# Designing a minibinder for a DUF385 domain-containing protein

The target is a DUF385 domain-containing protein from an Actinomycetes bacterium.

Target sequence: MRLPLSTSGYDALMGGILRTLTGGHKWLHRVSGGRAGKSFPGGALVIWVTLPGRKSGVPRLTPLLGAPDGDAWVVAGSAGGMSSAPEWALNAIAAAENPTSECLLEVNGVTRKIRVINLVDEVERSSAYEKLILDWRFFRSYAQRTSRTIPVFRLVDL

Starting binder sequence: DKEKEKKLEELYKTYSKLNDDFDKSSNDAFEYAEKNFKLSDEDLDLIMKVVVDGTIAIVDSFFEEEEKILQ

Here is the predicted structure of the unmutated complex.
């Protein structure tokens, strides 16, 4: 079955759903001091990525669904298949281009320094995206709803 | 076609309202619980499970209804 491309109506719905999930996870992270908020139904793990804002330099903390890939993690700027890339993904592209960028990854309450790798090669990008689909099947639906290339990143320990 | 597009837009509005109501209820519950209880890690996990499961139920229901329109 082919899914329709996203519209402003779809974007409003999915944006709302993402805000509910993100808001809940941020609340949980705040009140637990970072101890909780580690699981997401469907097998995907919520991880916390800190990236400098590409204009301001201010650290921005975002909860993301990540898939493990060896010693690294994979995330995607799908935004539920919305027509626009999410702001954190634009920050991640900028961070990948700047080797001095200070990026952090928190998994299971443990924070480490990372390098962000923007997977620009199509074979590499799509292969990594399949790992997310295995953990959360709706990533396939998200890819079908947008004509934009969904950026995919590997998060590698420094 | 235009009839399917109209039905889809109505569906998006219906589910946006449903999610907005759920979001408001969730945030009210967060506020009340935080002010009135000392929440253990187990309590927090349970609260978050309810929010995630409720959100997934909304999403699953939306995709099911969308599929019916697209057939």
């Amino acid at each position: 079955m082919r899914l329709p491309l996203s519209t402003s109506g779809y974007d409003a719905l999915m944006g709302g759903i993402l805000r509910t999930l993100t808001g809940g996870h941020k609340w949980l992270h705040r009140v637990s001091g970072g101890r909780a908020g580690k699981s997401f139904p469907g097998g995907a793990l919520v991880i916390w990525v800190t990236l400098p804002g590409r204009k301001s330099g201010v650290p921005r903390l975002t909860p993301l669904l990540g898939a493990p890939d060896g010693d690294a993690w994979v995330v995607a700027g799908s935004a539920g298949g919305m027509s626009s890339a999410p702001e954190w993904a634009l920050n991640a592209i900028a961070a990948a281009e700047n080797p001095t960028s200070e990026c952090l990854l928190e998994v299971n309450g443990v924070t480490r320094k990372i390098r962000v790798i923007n997977l620009v090669d199509e074979v590499e990008r799509s292969s990594a995206y399949e790992k997310l689909i295995l953990d959360w099947r709706f990533f396939r639906s998200y890819a079908q709803r947008t004509s934009r290339t969904i950026p995919v990143f590997r998060l590698v320990d420094l | 076609d235009k009839e399917k597009e109209k039905k889809l837009e109505e569906l998006y509005k219906t589910y946006s309202k449903l999610n907005d109501d759920f979001d408001k209820s969730s945030n009210d519950a967060f506020e009340y619980a935080e002010k009135n209880f000392k929440l253990s890690d187990e309590d927090l996990d349970l609260i978050m499970k309810v929010v995630v499961d409720g959100t997934i139920a909304i999403v699953d229901s939306f995709f099911e209804e969308e599929e019916k329109i697209l057939q």

All structures and all reported effects on binding are computational predictions, not experimental measurements.

## Y15R and E67I

How does the starting design fare with Y15R and E67I? The calculation strongly disfavors the pair. Binder Tyr15 originally rests against target Leu13, and Glu67 against target Met1. The variant cannot be placed reliably, so its contacts offer no explanation, and the starting design remains the baseline.

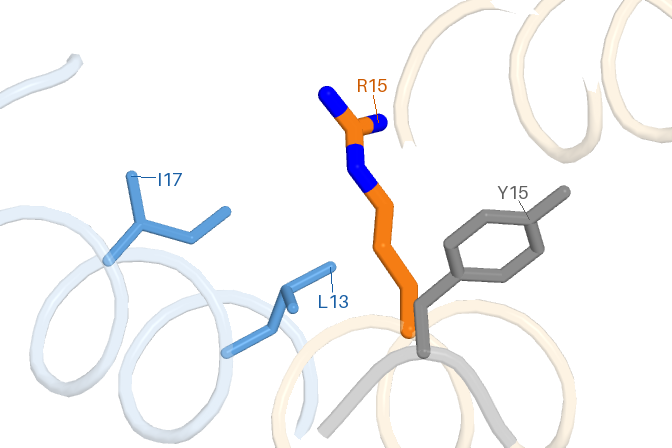
Y15R overlaid on the earlier pose near target Leu13 and Ile17, with the old side chain gray, the new one orange and target residues blue. Here and below, any dashes link polar atoms that lie close in one sampled model; some don't hold up in repeat predictions, and the text doesn't count them.

## E34K and L70N

What happens with E34K and L70N? They are disfavored and dropped. Binder Lys34 still touches target Trp27 but loses glutamate's hydrogen bond to it and the salt bridge with Arg30. Asn70 stays against target Pro4 and adds a hydrogen bond to the Arg2 backbone. A positive charge near Arg30 may be costly, though neither mutation is tested alone.

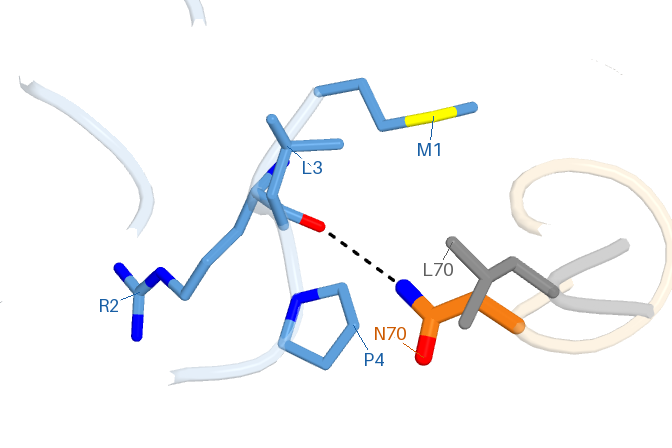
L70N beside target Arg2 and Pro4.

## N19Q and F62H

Do N19Q and F62H change predicted binding? Hardly, so the baseline stands. Binder Gln19 keeps the hydrogen bond to target Thr20 but not the one to the Gly16 backbone. His62 retains phenylalanine's contact with target Leu13 while losing Tyr10. Both sites appear to tolerate a broadly similar shape.

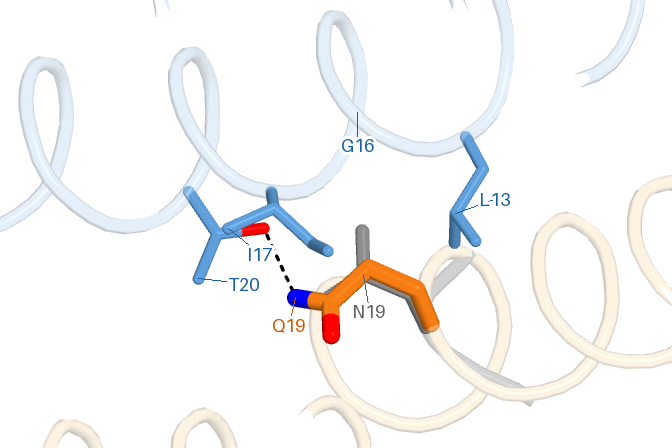
N19Q beside target Gly16, Ile17 and Thr20.

## D41W, F62M and L70D

What follows from D41W, F62M and L70D? This combination is heavily disfavored and discarded. It removes binder Asp41's salt bridge with target Arg35, the ring lying against target Tyr10 and Leu13, and the leucine on target Pro4. With no dependable model of the complex, the losses cannot be weighed separately.

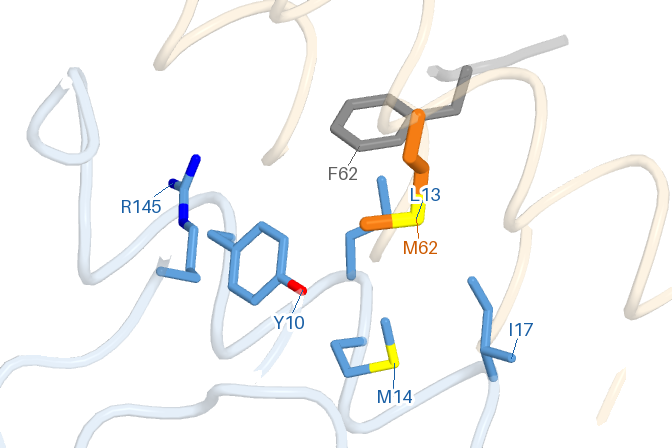
F62M near target Tyr10 and Leu13.

## E9K and M48E

How does the calculation treat E9K and M48E? It favors them, and they enter the baseline. Binder Lys9 gives up the hydrogen bond to target Thr7 and finds no lasting partner. Met48 lies against target Gly24, His25 and Leu28; Glu48 keeps Leu28 and hydrogen-bonds to the backbone of Gly37, Lys38 and Ser39. A carboxylate suits exposed backbone NH groups, making this the likelier source of the gain.

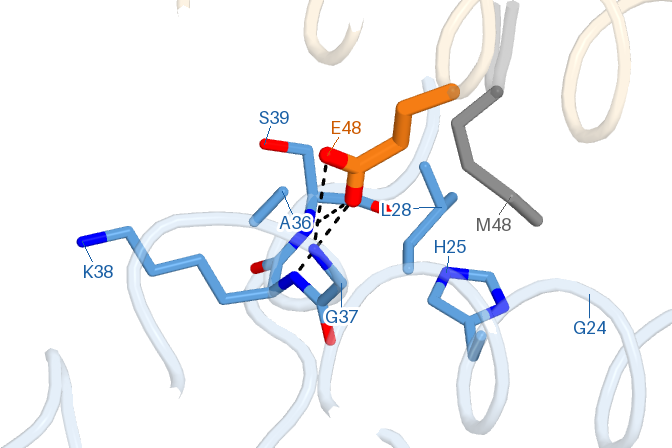
M48E near target Leu28, Gly37, Lys38 and Ser39.

## F30I, V52W and T55I

Where do F30I, V52W and T55I leave the design? Strongly disfavored by the calculation, so the baseline holds. Binder Ile30 keeps target Trp27 but loses Gly24, while Ile55 adds target Thr20 to its Leu21 contact. Trp52 stays on target Phe40 but trades Pro41 for Leu21 and His25. Its large ring may fit poorly in valine's place.

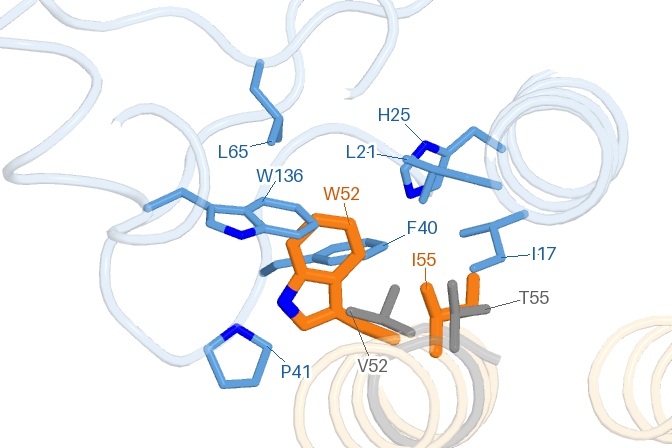
V52W and T55I near target Leu21, His25, Phe40 and Pro41.

## Y15L, F30S and E34Q

What is the effect of Y15L, F30S and E34Q? The calculation is essentially indifferent, and none is kept. Binder Leu15 covers target Leu13 as tyrosine does, and Ser30 still touches target Trp27. Gln34 preserves the hydrogen bond to Trp27 without the Arg30 salt bridge, suggesting that this charge pair is dispensable.

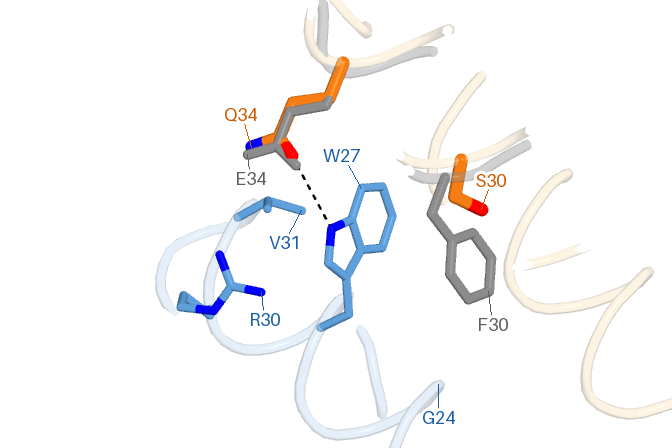
E34Q and F30S near target Trp27 and Arg30.

## N19P, L44K and D60Y

How do N19P, L44K and D60Y fare? They are sharply disfavored and set aside. In the baseline, binder Asn19 hydrogen-bonds to target Gly16 and Thr20, Leu44 nestles against target Trp27 and Leu28, and Asp60 pairs with target Arg137. The variant's placement is uncertain, but a helix-breaking proline and a charge on a hydrophobic patch are both plausible causes.

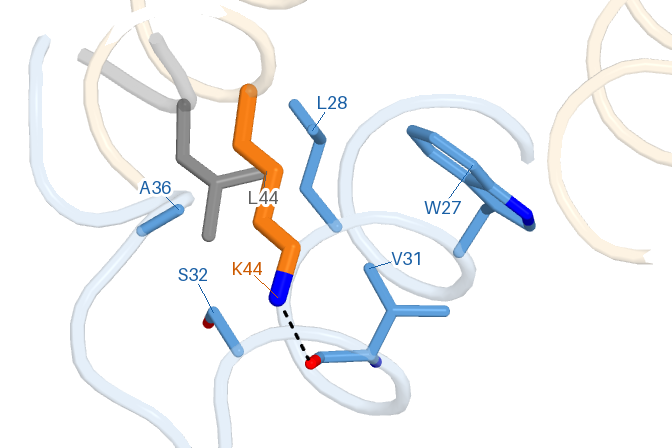
L44K near target Trp27, Leu28 and Ser32.

## D41Q, L44E and Q71N

What comes of D41Q, L44E and Q71N? The calculation disfavors them by a wide margin, leaving the baseline unchanged. Binder Gln41 loses the salt bridge with target Arg35, and Glu44 only grazes target Trp27. Position 71 has no persistent contact either way. The binder shifts, losing contacts with target Thr20 and Gly24, which suggests that Asp41, Leu44 or both anchor it.

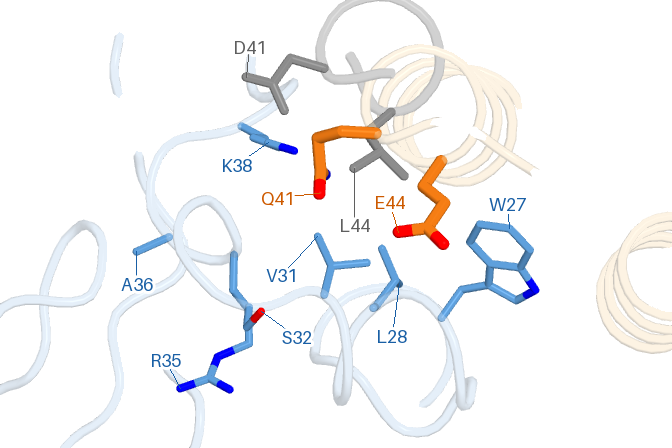
L44E and D41Q near target Trp27, Leu28 and Arg35.

## F30L and D53K

Do F30L and D53K matter? They are neither favored nor disfavored, and are not retained. Binder Leu30 keeps target Trp27 while losing Gly24, and Lys53 gives up only a glancing contact with target Pro41. Position 30 again seems not to need a ring.

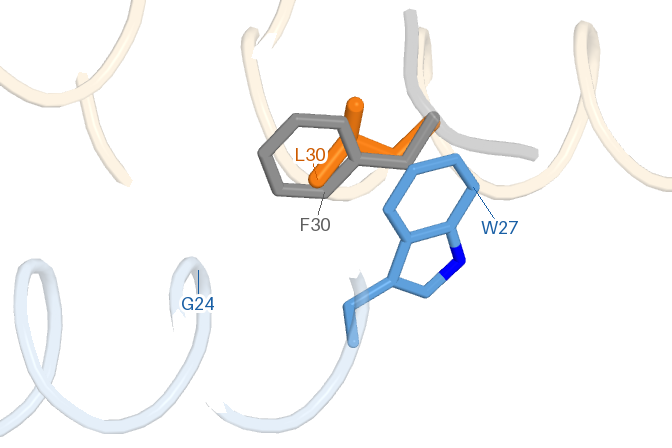
F30L beside target Gly24 and Trp27.

## V51F, T55I and F63M

What does the calculation make of V51F, T55I and F63M? Together they are favored and become the new baseline. Binder Val51 has no stable contact, whereas Phe51 reaches target Thr20, Leu21 and Gly24. Ile55 meets Thr20 where threonine meets Leu21, and Met63 keeps target Phe138 but loses Ser141. The new ring probably fills space beside the small glycine, though its share is not isolated. T55I's presence here suggests it does not by itself explain the earlier setback with V52W.

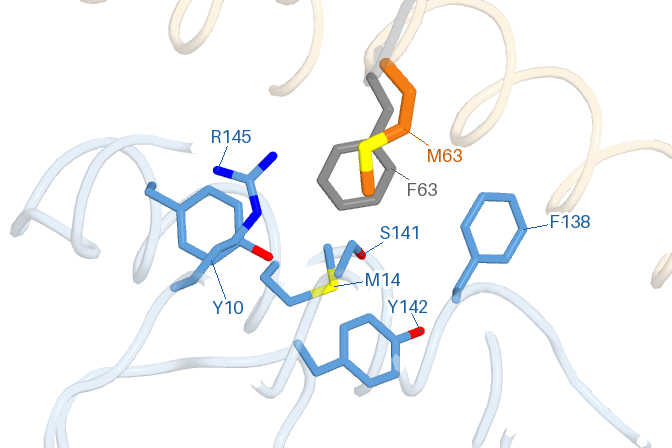
F63M near target Phe138 and Ser141.

## I56E and D60E

How does the design respond to I56E and D60E? The pair is favored by the calculation and carried forward. Binder Glu56 keeps isoleucine's contacts with target Pro41 and Trp136 and adds a hydrogen bond to the Gly42 backbone. Glu60 exchanges the salt bridge with target Arg137 for contact with Phe138. Glutamate may suit position 56 because its carbons pack while its tip reaches the loop.

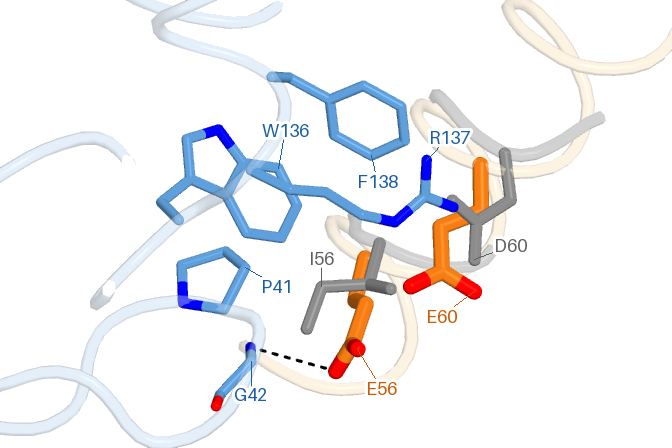
I56E and D60E near target Pro41, Gly42, Trp136, Arg137 and Phe138.

## F22L and E34Y

What changes with F22L and E34Y? Predicted binding stays about level, and the baseline is retained. Binder Leu22 no longer reaches target Thr20. Tyr34 lies against target Trp27 and Val31, its packing perhaps offsetting glutamate's lost hydrogen bond and salt bridge.

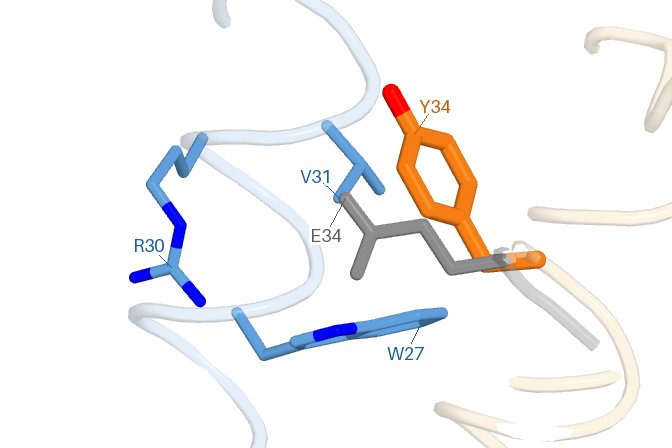
E34Y beside target Trp27, Arg30 and Val31.

## S16V and E34D

Does the calculation distinguish S16V and E34D from the baseline? Scarcely, so neither is adopted. Binder Val16 sits more firmly than serine on target Ala12 and Leu13, while the shorter Asp34 loses its polar links to target Trp27 and Arg30. Binder Asp45 gains a salt bridge with target Arg35, so gains and losses may cancel.

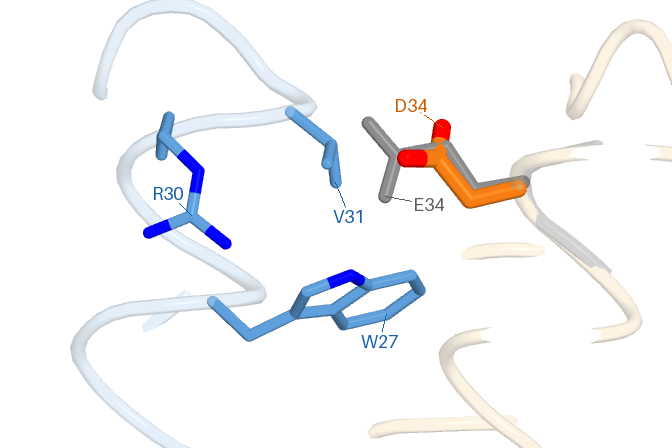
E34D beside target Trp27, Arg30 and Val31.

## N19F and F22H

What results from N19F and F22H? The calculation disfavors them, and both are dropped. Binder Phe19 lies against target Leu13 and Ile17 but cannot make asparagine's side-chain hydrogen bonds. His22 only brushes target Thr20, and binder Asp23 loses its hydrogen bond there too. Since Gln19 and Leu22 are tolerated, weakened polar pairing around Thr20 is a likely cause.

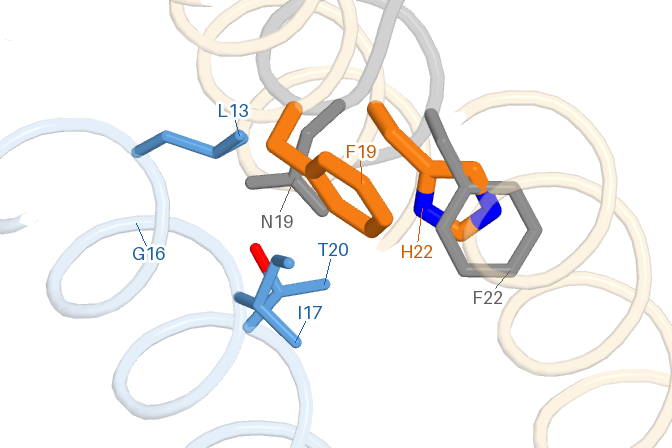
N19F and F22H near target Leu13, Ile17 and Thr20.

## L39K, E48D and E66D

How do L39K, E48D and E66D compare? They are disfavored, and the baseline stays. Binder Lys39 loses leucine's contact with target Trp27, while Asp66 preserves the salt bridge with target Arg145. Asp48 still bonds to the target's Gly37 backbone but not to Lys38 or Ser39. Its shorter reach, the lost packing on Trp27, or both may be responsible.

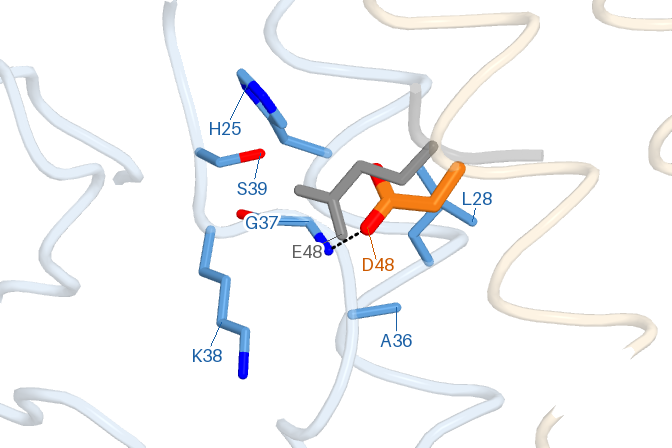
E48D near target Gly37, Lys38 and Ser39.

## What the target wants from a binder

The best design carries E9K, M48E, V51F, T55I, I56E, D60E and F63M. The calculation strongly favors it over the start and models its interface with confidence.

Final binder sequence: DKEKEKKLKELYKTYSKLNDDFDKSSNDAFEYAEKNFKLSDEDLDLIEKVFVDGIEAIVESFMEEEEKILQ

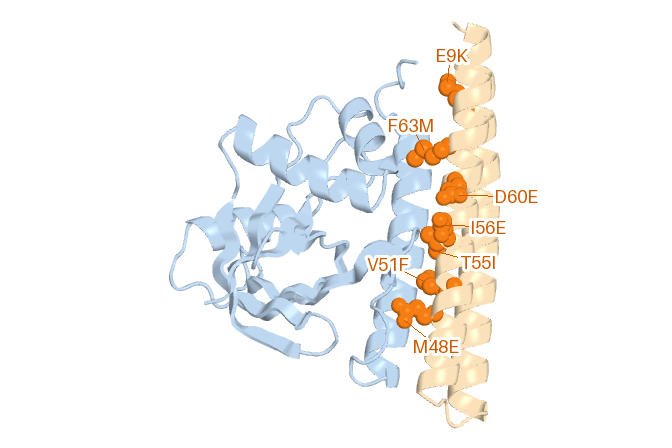
The final complex, with the target pale blue, the binder pale orange and side chains that differ from the start as orange spheres.

The predictions favor a binder that combines hydrophobic packing with hydrogen bonds to the target's backbone, although mutations made in groups leave each position's share uncertain. Binder Phe51 and Ile55 cover target Thr20 and Leu21, compact Val52 meets target Phe40 and Pro41, Leu39 and Leu44 rest on target Trp27, and Met63 meets target Phe138.

Glutamate is favored at binder position 48, where it reaches the target backbone from Gly37 to Ser39, and at 56, where it reaches Gly42. An amide side chain at 19 and aspartate at 23 pair with target Thr20, and binder Asp41 pairs with target Arg35. Binder positions 30 and 34 are more forgiving.

The changes to avoid, each seen only in disfavored combinations, are chiefly a charge at binder position 39 or 44, loss of Asp41, tryptophan at 52, a shorter acid at 48, proline or phenylalanine at 19, lysine at 34, arginine at 15 and a polar replacement for Leu70.